Target, a TrmB family transcriptional regulator from a Thermoplasmatota archaeon: MNERNVEMDELKEEYDLISSGLQRFGLTEYEARTYTALVAHGVADAETIASSADLPRTSVYKSLDSLHDMGYVVVSEGRPRVFKPADPLEIKSRLSRELDDTFGRLNTISEILTERGEPQLVYTINGKEKVLDKIGEMINRTDEKIILSSPNFSVILDSFQKELESAEKRGVDIAVVTTPRERVYENADIRRKERLIATDLISDGKRALLASPGFETCGYTNDPSLAKHLVDFMDVLMDRE

Starting binder, a 76-residue minibinder: MSKKEKFLKALDEYREDLEEYIKNNEIDPGADLVFRKLLYIQMLNVEELFPKEEREKVFKEIREMAKMLKEAYEKR

Predicted structure:
């Protein structure tokens, strides 16, 4: 009977996939194995981690120090010291924001230096998938407040429920303006307007996206002056008097 | 400051930026889209903030800016 061996092979394969993924995010092999072992235990001292990860004790200490510096590990004072993993989902959220920021900046540089090599204050994005990707990036980058105005907010909700939940967990104030029967994000500050003809997003009062109703194209800007115009006019829609 | 007064101040600031973009030849496809959609939002604000008899004066200003934007975009 080989059921136990099949389960061990599947578990080993899972650990290898996790290790490969973590190494792509900048961890060494030893750091990836150390972190994975710690997550599996929840709380452990270095000796337990070394035994579980099958690594030399000195390598585990070095990896734990590095993981702590990177924010993957929390250290509890004591004898012996015990280590707790940072929540993998919180790390995922942080890395997603870093990825969005870095590749968003790369894309912006490419667009800025087109034609005459002069900066563009507003960026045209064409294609529903790319427009929705930008919306998700903006939600993930928001630190303080996001305003989402759309007659088709259910599309944003279906695409970005998890991103909105992550933003809420970060303490972001979420405001939604939509039509009377449209689905909403329950924990948002909600306003209902009979006529909305455009999809508009404001992130932290500094970044704005203005899209067609079907998300086929948008203008995006991180120019504070242009974003302020959208803030000023949207404030009228948010406040009834 | 009343909501009407805040809106009219914001409208003046918008016009100043639009005129500067036009003067600097900065109305590309993205800028056109942003300025044009802001004009639509302004029209919604006028309907909410102004009684019907007062709206035409403000709409006329908005339509004038829309024409300026269209002409600048077409000349690029």
């Amino acid at each position: 009977m080989n059921e136990r061996n099949v389960e061990m092979d599947e578990l080993k394969e899972e650990y290898d996939l996790i290790s490969s993924g973590l190494q792509r995010f900048g961890l060494t092999e030893y750091e990836a194995r150390t972190y994975t072992a710690l997550v599996a235990h929840g709380v452990a001292d270095a000796e337990t981690i070394a035994s579980s990860a099958d690594l030399p004790r000195t390598s585990v200490y070095k990896s734990l120090d590095s993981l702590h510096d990177m924010g993957y590990v929390v250290v509890s004072e004591g004898r012996p010291r015990v280590f707790k993993p940072a929540d993998p989902l919180e790390i995922k959220s942080r890395l997603s924001r870093e990825l969005d920021d870095t590749f968003g900046r790369l894309n912006t540089i490419s667009e800025i230096l087109t034609e005459r090599g002069e900066p563009q204050l507003v960026y045209t994005i064409n294609g529903k998938e790319k427009v929705l990707d930008k919306i998700g990036e903006m939600i993930n980058r928001t630190d303080e407040k996001i305003i989402l105005s759309s007659p088709n907010f259910s599309v944003i909700l279906d695409s970005f429920q998890k991103e909105l939940e992550s933003a809420e967990k970060r303490g972001v104030d979420i405001a939604v303006v939509t039509t009377p029967r449209e689905r909403v994000y329950e924990n948002a500050d909600i306003r209902r307007k009979e006529r909305l003809i455009a999809t508009d997003l404001i992130s932290d009062g500094k970044r704005a996206l203005l899209a067609s109703p079907g998300f086929e194209t948008c203008g995006y800007t991180n120019d504070p002056s242009l974003a302020k115009h959208l803030v000023d006019f949207m404030d009228v829609l948010m406040d009834r008097e | 400051m009343s909501k009407k007064e805040k809106f009219l101040k914001a409208l003046d600031e918008y016009r100043e930026d639009l005129e500067e973009y036009i003067k600097n030849n900065e109305i590309d496809p993205g800028a056109d889209l942003v300025f044009r959609k802001l004009l639509y939002i302004q029209m919604l604000n006028v309907e909410e903030l102004f009684p019907k008899e007062e709206r035409e004066k403000v709409f006329k200003e908005i339509r004038e800016m829309a024409k300026m934007l269209k002409e600048a975009y077409e000349k690029r």

The binder's first two helices lie across a largely hydrophobic patch of the target, formed by a helix carrying L226, H229, L230 and F233, neighboring strands, and a loop bearing L121 and V122. Charged target residues such as K193, K228 and D232 line the rim. Residues numbered 120 and above are the target's, and the rest are the binder's. All structures and binding changes here are computed, not measured. Each mutant is made from, and compared with, the best design so far, which I call the reference.

The first mutant combines F7→Y and A10→R in helix 1, where both original residues rest on F233 and A10 also meets D232. It appears to impair predicted binding severely. No reliable complex emerges, so neither substitution can be singled out.

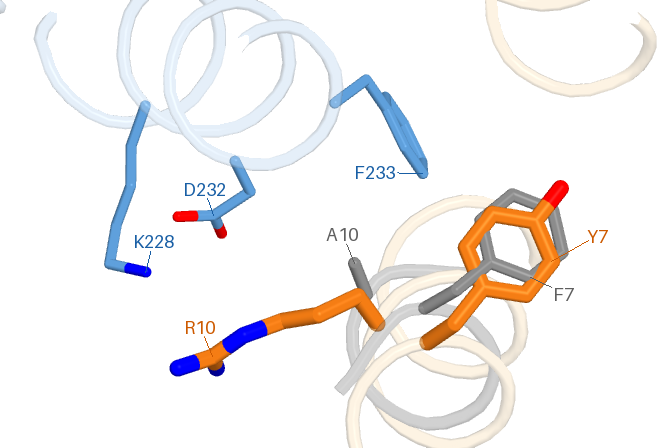
F7→Y and A10→R near K228, D232 and F233, with old side chains gray, new ones orange and target residues blue. Each close-up shows one of several predicted models, with close polar atoms joined by dashes; some don't hold up in repeat predictions, and the text doesn't count them.

F35→M changes a helix 2 residue that sits against L226. Predicted affinity rises sharply, and this becomes the reference. The methionine only grazes L226, while E26 gains contact with L121, E47 pairs with R195, and A31 and L33 lose contacts. Perhaps a flexible side chain lets the helix settle differently, but the local contacts do not explain the gain.

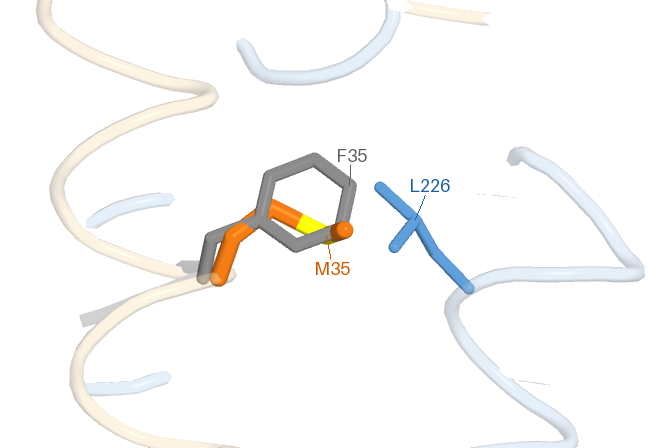
F35→M beside target L226.

Next come K37→R and I41→V in helix 2, where the lysine lies on L210 and the isoleucine on F233. The computed verdict is a loss. R37 hydrogen bonds to the backbone of A211, and V41 touches I197 instead of F233. Giving up those hydrophobic contacts may be the cost, though the two effects cannot be separated.

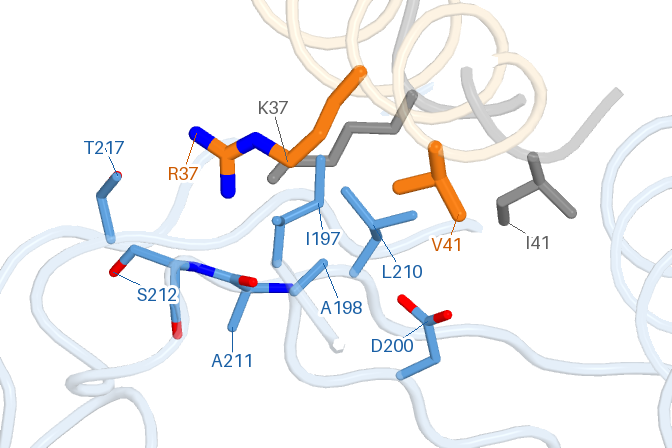
K37→R and I41→V, with target residues including I197, D200, L210 and A211.

A10→F puts a ring in place of the methyl group facing D232 and F233. Affinity is predicted to sink below the reference. F10 keeps both neighbors and reaches V236, but E26, L38 and Y40 each lose a contact, suggesting that the bulk shifts the binder in its seat.

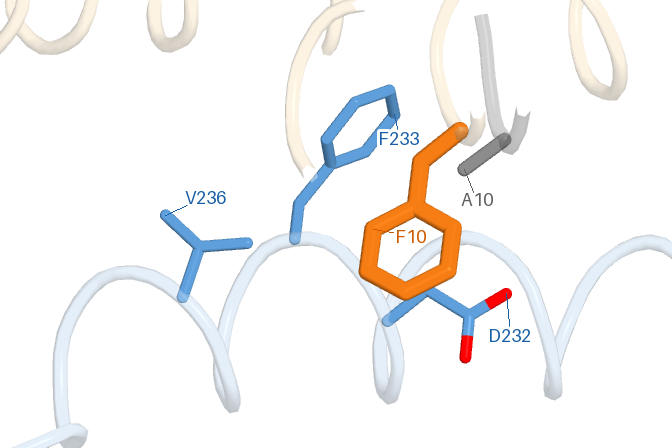
A10→F against D232, F233 and V236.

E13→F and L44→F are tried together. E13, in helix 1, forms a salt bridge with K228 while lying near the like-charged D232, and L44, in helix 2, brushes R195 and L237. By the model's reckoning, this is a far weaker binder. Its placement is too uncertain to show which ring is responsible.

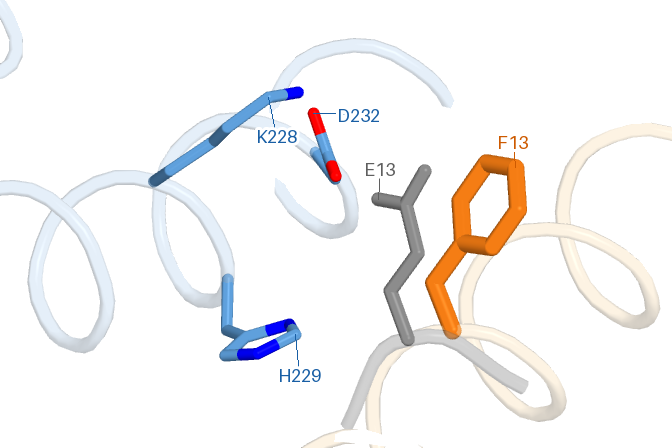
E13→F near K228, H229 and D232.

A10→G removes the methyl group that meets D232 and F233. Predicted binding worsens greatly, and the model finds no convincing arrangement. Glycine offers no side chain to pack and tends to destabilize helices. Since phenylalanine also falls short, this position seems to suit a small, helix-forming residue.

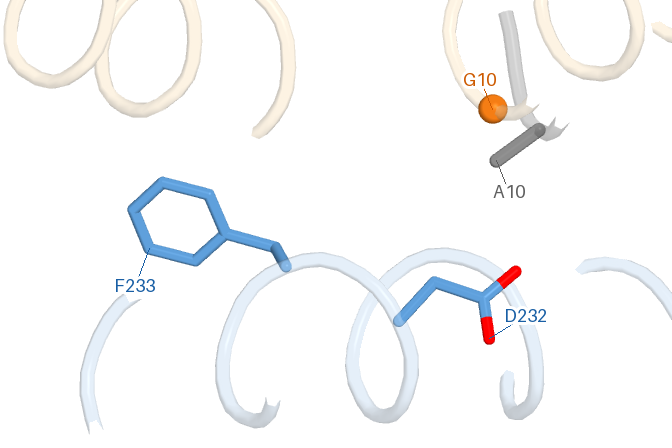
A10→G beside D232 and F233.

Y40→V shortens a helix 2 side chain lying on I197. This appears to weaken binding in the model. Valine still reaches I197 and no other contact changes, so the cause is unclear, though it may bury less surface and is a poorer helix former.

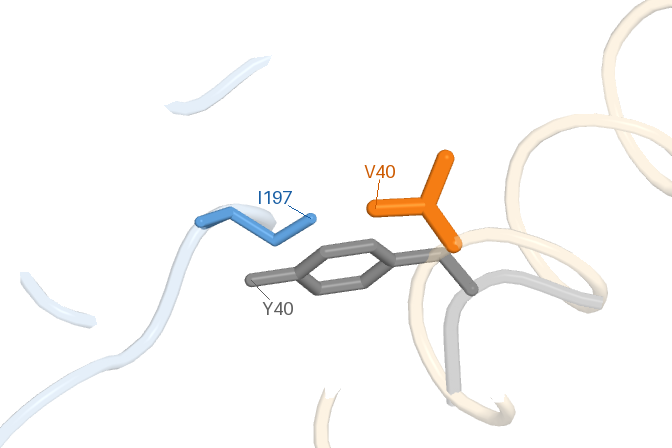
Y40→V next to I197.

E13→M neutralizes the glutamate that sits between the attraction of K228 and the repulsion of D232. Computed affinity falls. The methionine only skims K228, H229 and D232, and contacts shift elsewhere, with I41 leaving F233. The salt bridge may be worth more than the repulsion costs.

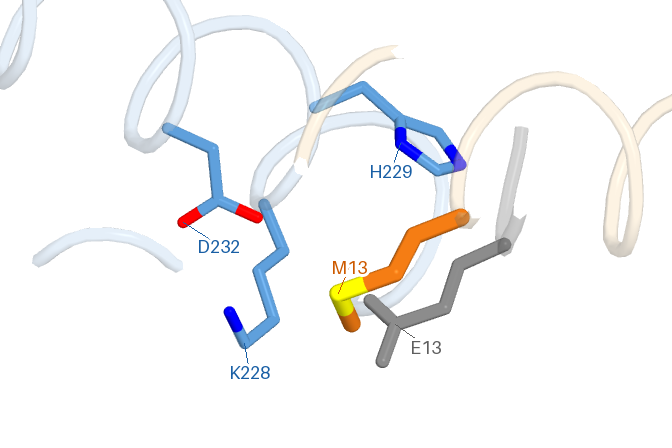
E13→M among K228, H229 and D232.

V34→I and L38→I alter the middle of helix 2, where V34 touches V122, L210 and G219, and L38 touches H229 and L230. The predicted result is a gain, and both are carried forward. I34 gives up L210 but adds Y220, T221 and L226, while I38 trades H229 for F233. The backbone of G30 also hydrogen bonds to T124. The pair probably fills the hydrophobic patch more snugly, though neither can take the credit alone.

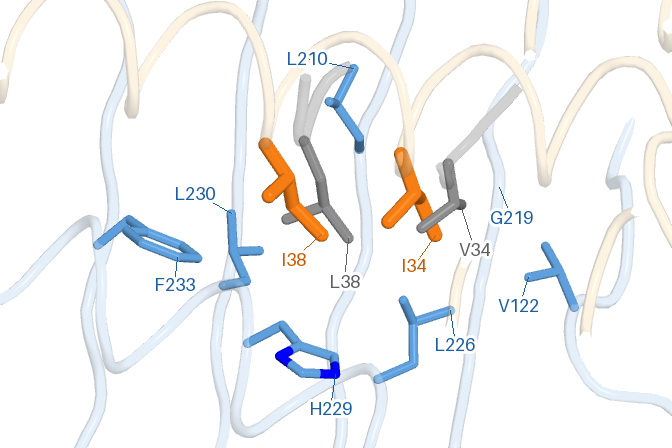
V34→I and L38→I, with target residues including V122, L226, L230 and F233.

D28→N changes a residue in the loop between the two helices that makes only glancing contact with V122 and T124. Modeled affinity climbs above the reference, and the substitution stays. N28 hydrogen bonds to T124 and to the backbone of V122. The likely reason is that an amide can donate hydrogen bonds as well as accept them, and is cheaper to bury than a carboxylate.

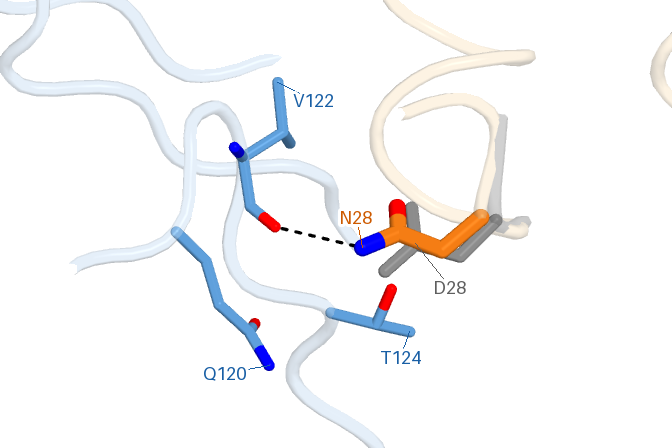
D28→N beside Q120, V122 and T124.

K37→H replaces a lysine that now hydrogen bonds to the backbone of I197 and lies on L210. The model makes this a stronger binder, so it becomes the reference. H37 retains L210 and both touches and hydrogen bonds to D200. A compact polar ring seems to suit this mix of acidic and hydrophobic neighbors. Positive charge is unlikely to be the key, since lysine and the earlier arginine both carry it.

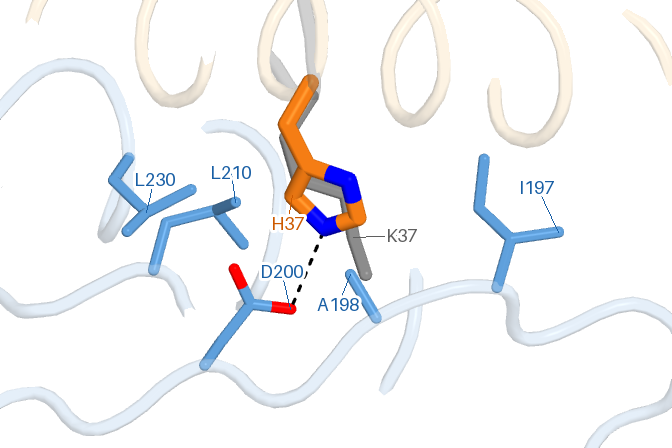
K37→H, with target residues including I197, D200 and L210.

P29→K and L49→Y sit at opposite ends of the helix 2 interface, with the proline just brushing T124 and the leucine resting on V236. Predicted binding deteriorates badly, leaving no trustworthy complex. Proline may help start the helix, or tyrosine may fit poorly against V236, but this mutant cannot tell us which.

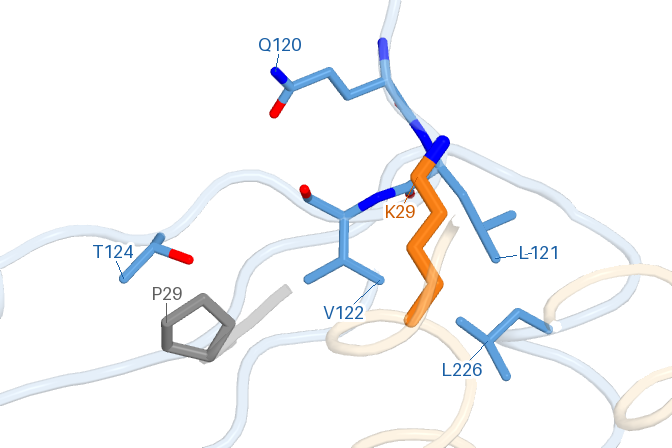
P29→K laid onto the earlier design's pose, with target residues including V122 and T124.

G30→L adds a side chain where the binder's backbone hydrogen bonds to T124. It appears to reduce modeled binding drastically. L30 touches V122 and T124, but the backbone hydrogen bond disappears, as does the one from N28 to T124. Glycine probably permits a close approach that leucine blocks.

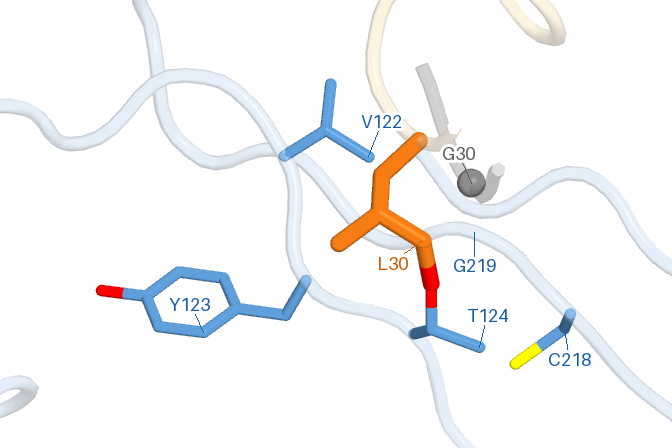
G30→L, with target residues including V122, Y123 and T124.

L11→Y enlarges a helix 1 residue at the fringe of F233. Predicted affinity drops steeply, and the binder cannot be placed with confidence. With so little direct contact to lose, I suspect a disturbance of the binder's own packing, though the contacts cannot confirm it.

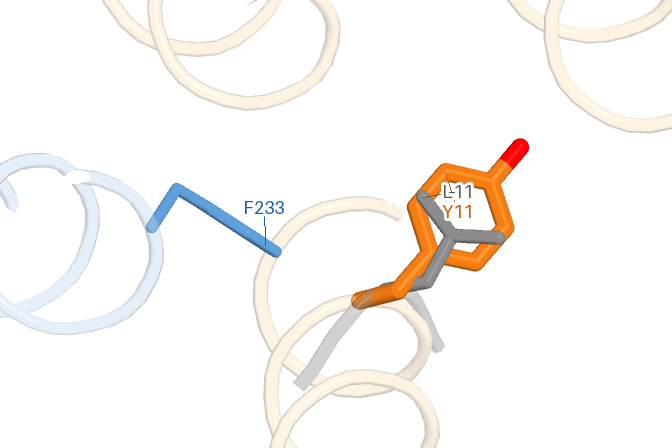
L11→Y near F233, laid onto the earlier design's pose.

Q42→Y changes a helix 2 glutamine that leans on F233. The computed outcome is a large loss. Tyrosine also meets F233, but Y14 and I38 no longer do, so the new ring seems to crowd out existing partners.

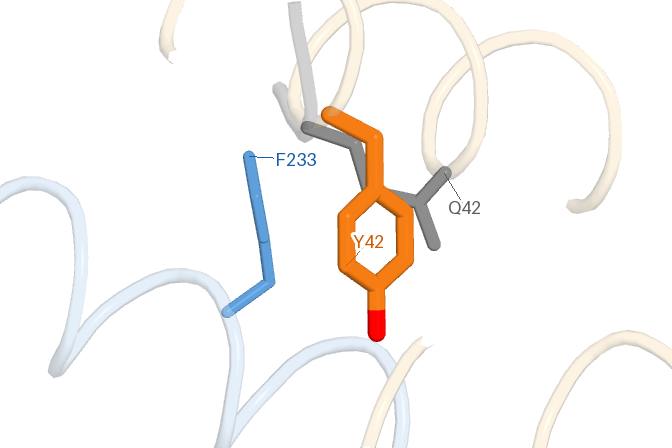
Q42→Y against F233.

Y21→L removes the helix 1 ring that spans L121 and L226. Affinity is predicted to slip below the reference. Leucine hardly reaches either residue, N28 loses its bond to T124, and I34 loses V122 and T221. The tyrosine's reach probably helps seat this end of the interface.

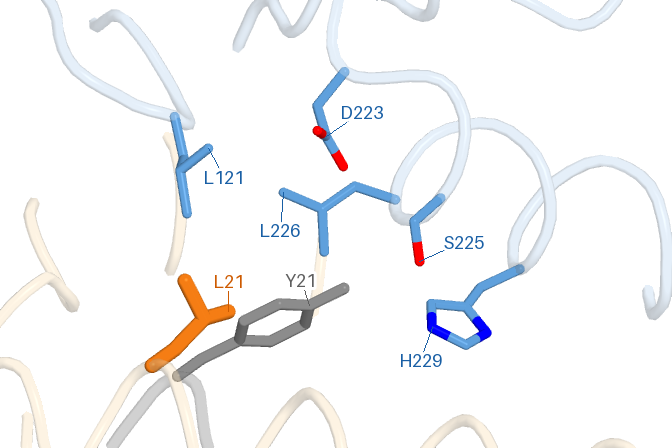
Y21→L, with target residues including L121 and L226.

The best design overall is the K37→H mutant, which also carries D28→N, V34→I, F35→M and L38→I. Its interface is modeled with confidence, and it is predicted to bind far better than the starting design.

Final binder: MSKKEKFLKALDEYREDLEEYIKNNEINPGADLIMRHILYIQMLNVEELFPKEEREKVFKEIREMAKMLKEAYEKR

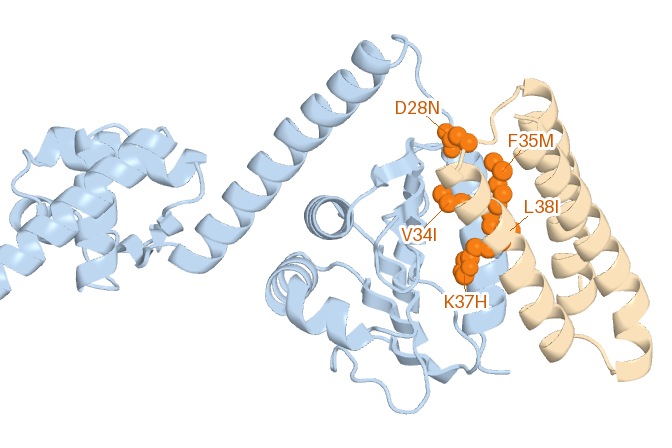
The final complex, with the target pale blue, the binder pale orange and the changed side chains as orange spheres.

For this target, the predictions favor a closely fitted hydrophobic center. Isoleucines at binder positions 34 and 38 together cover the surface from V122 to F233, and methionine is preferred to phenylalanine at 35. F7, A10, Y14, I38, I41 and Q42 surround F233, with alanine the best of the residues tried at 10. Tyrosines at 21 and 40 serve L121 and L226 on one side and I197 on the other.

Around that center, the model favors well-matched polar groups: asparagine at 28 and glycine at 30 for hydrogen bonds near T124, histidine at 37 for D200, and glutamate over methionine at 13. E47 and E48 also pair with R195 and K193, though neither was varied. The predictions argue against bigger rings at 10, 11 and 42 around F233, a bulky side chain at 30, glycine at 10, and trimming either tyrosine.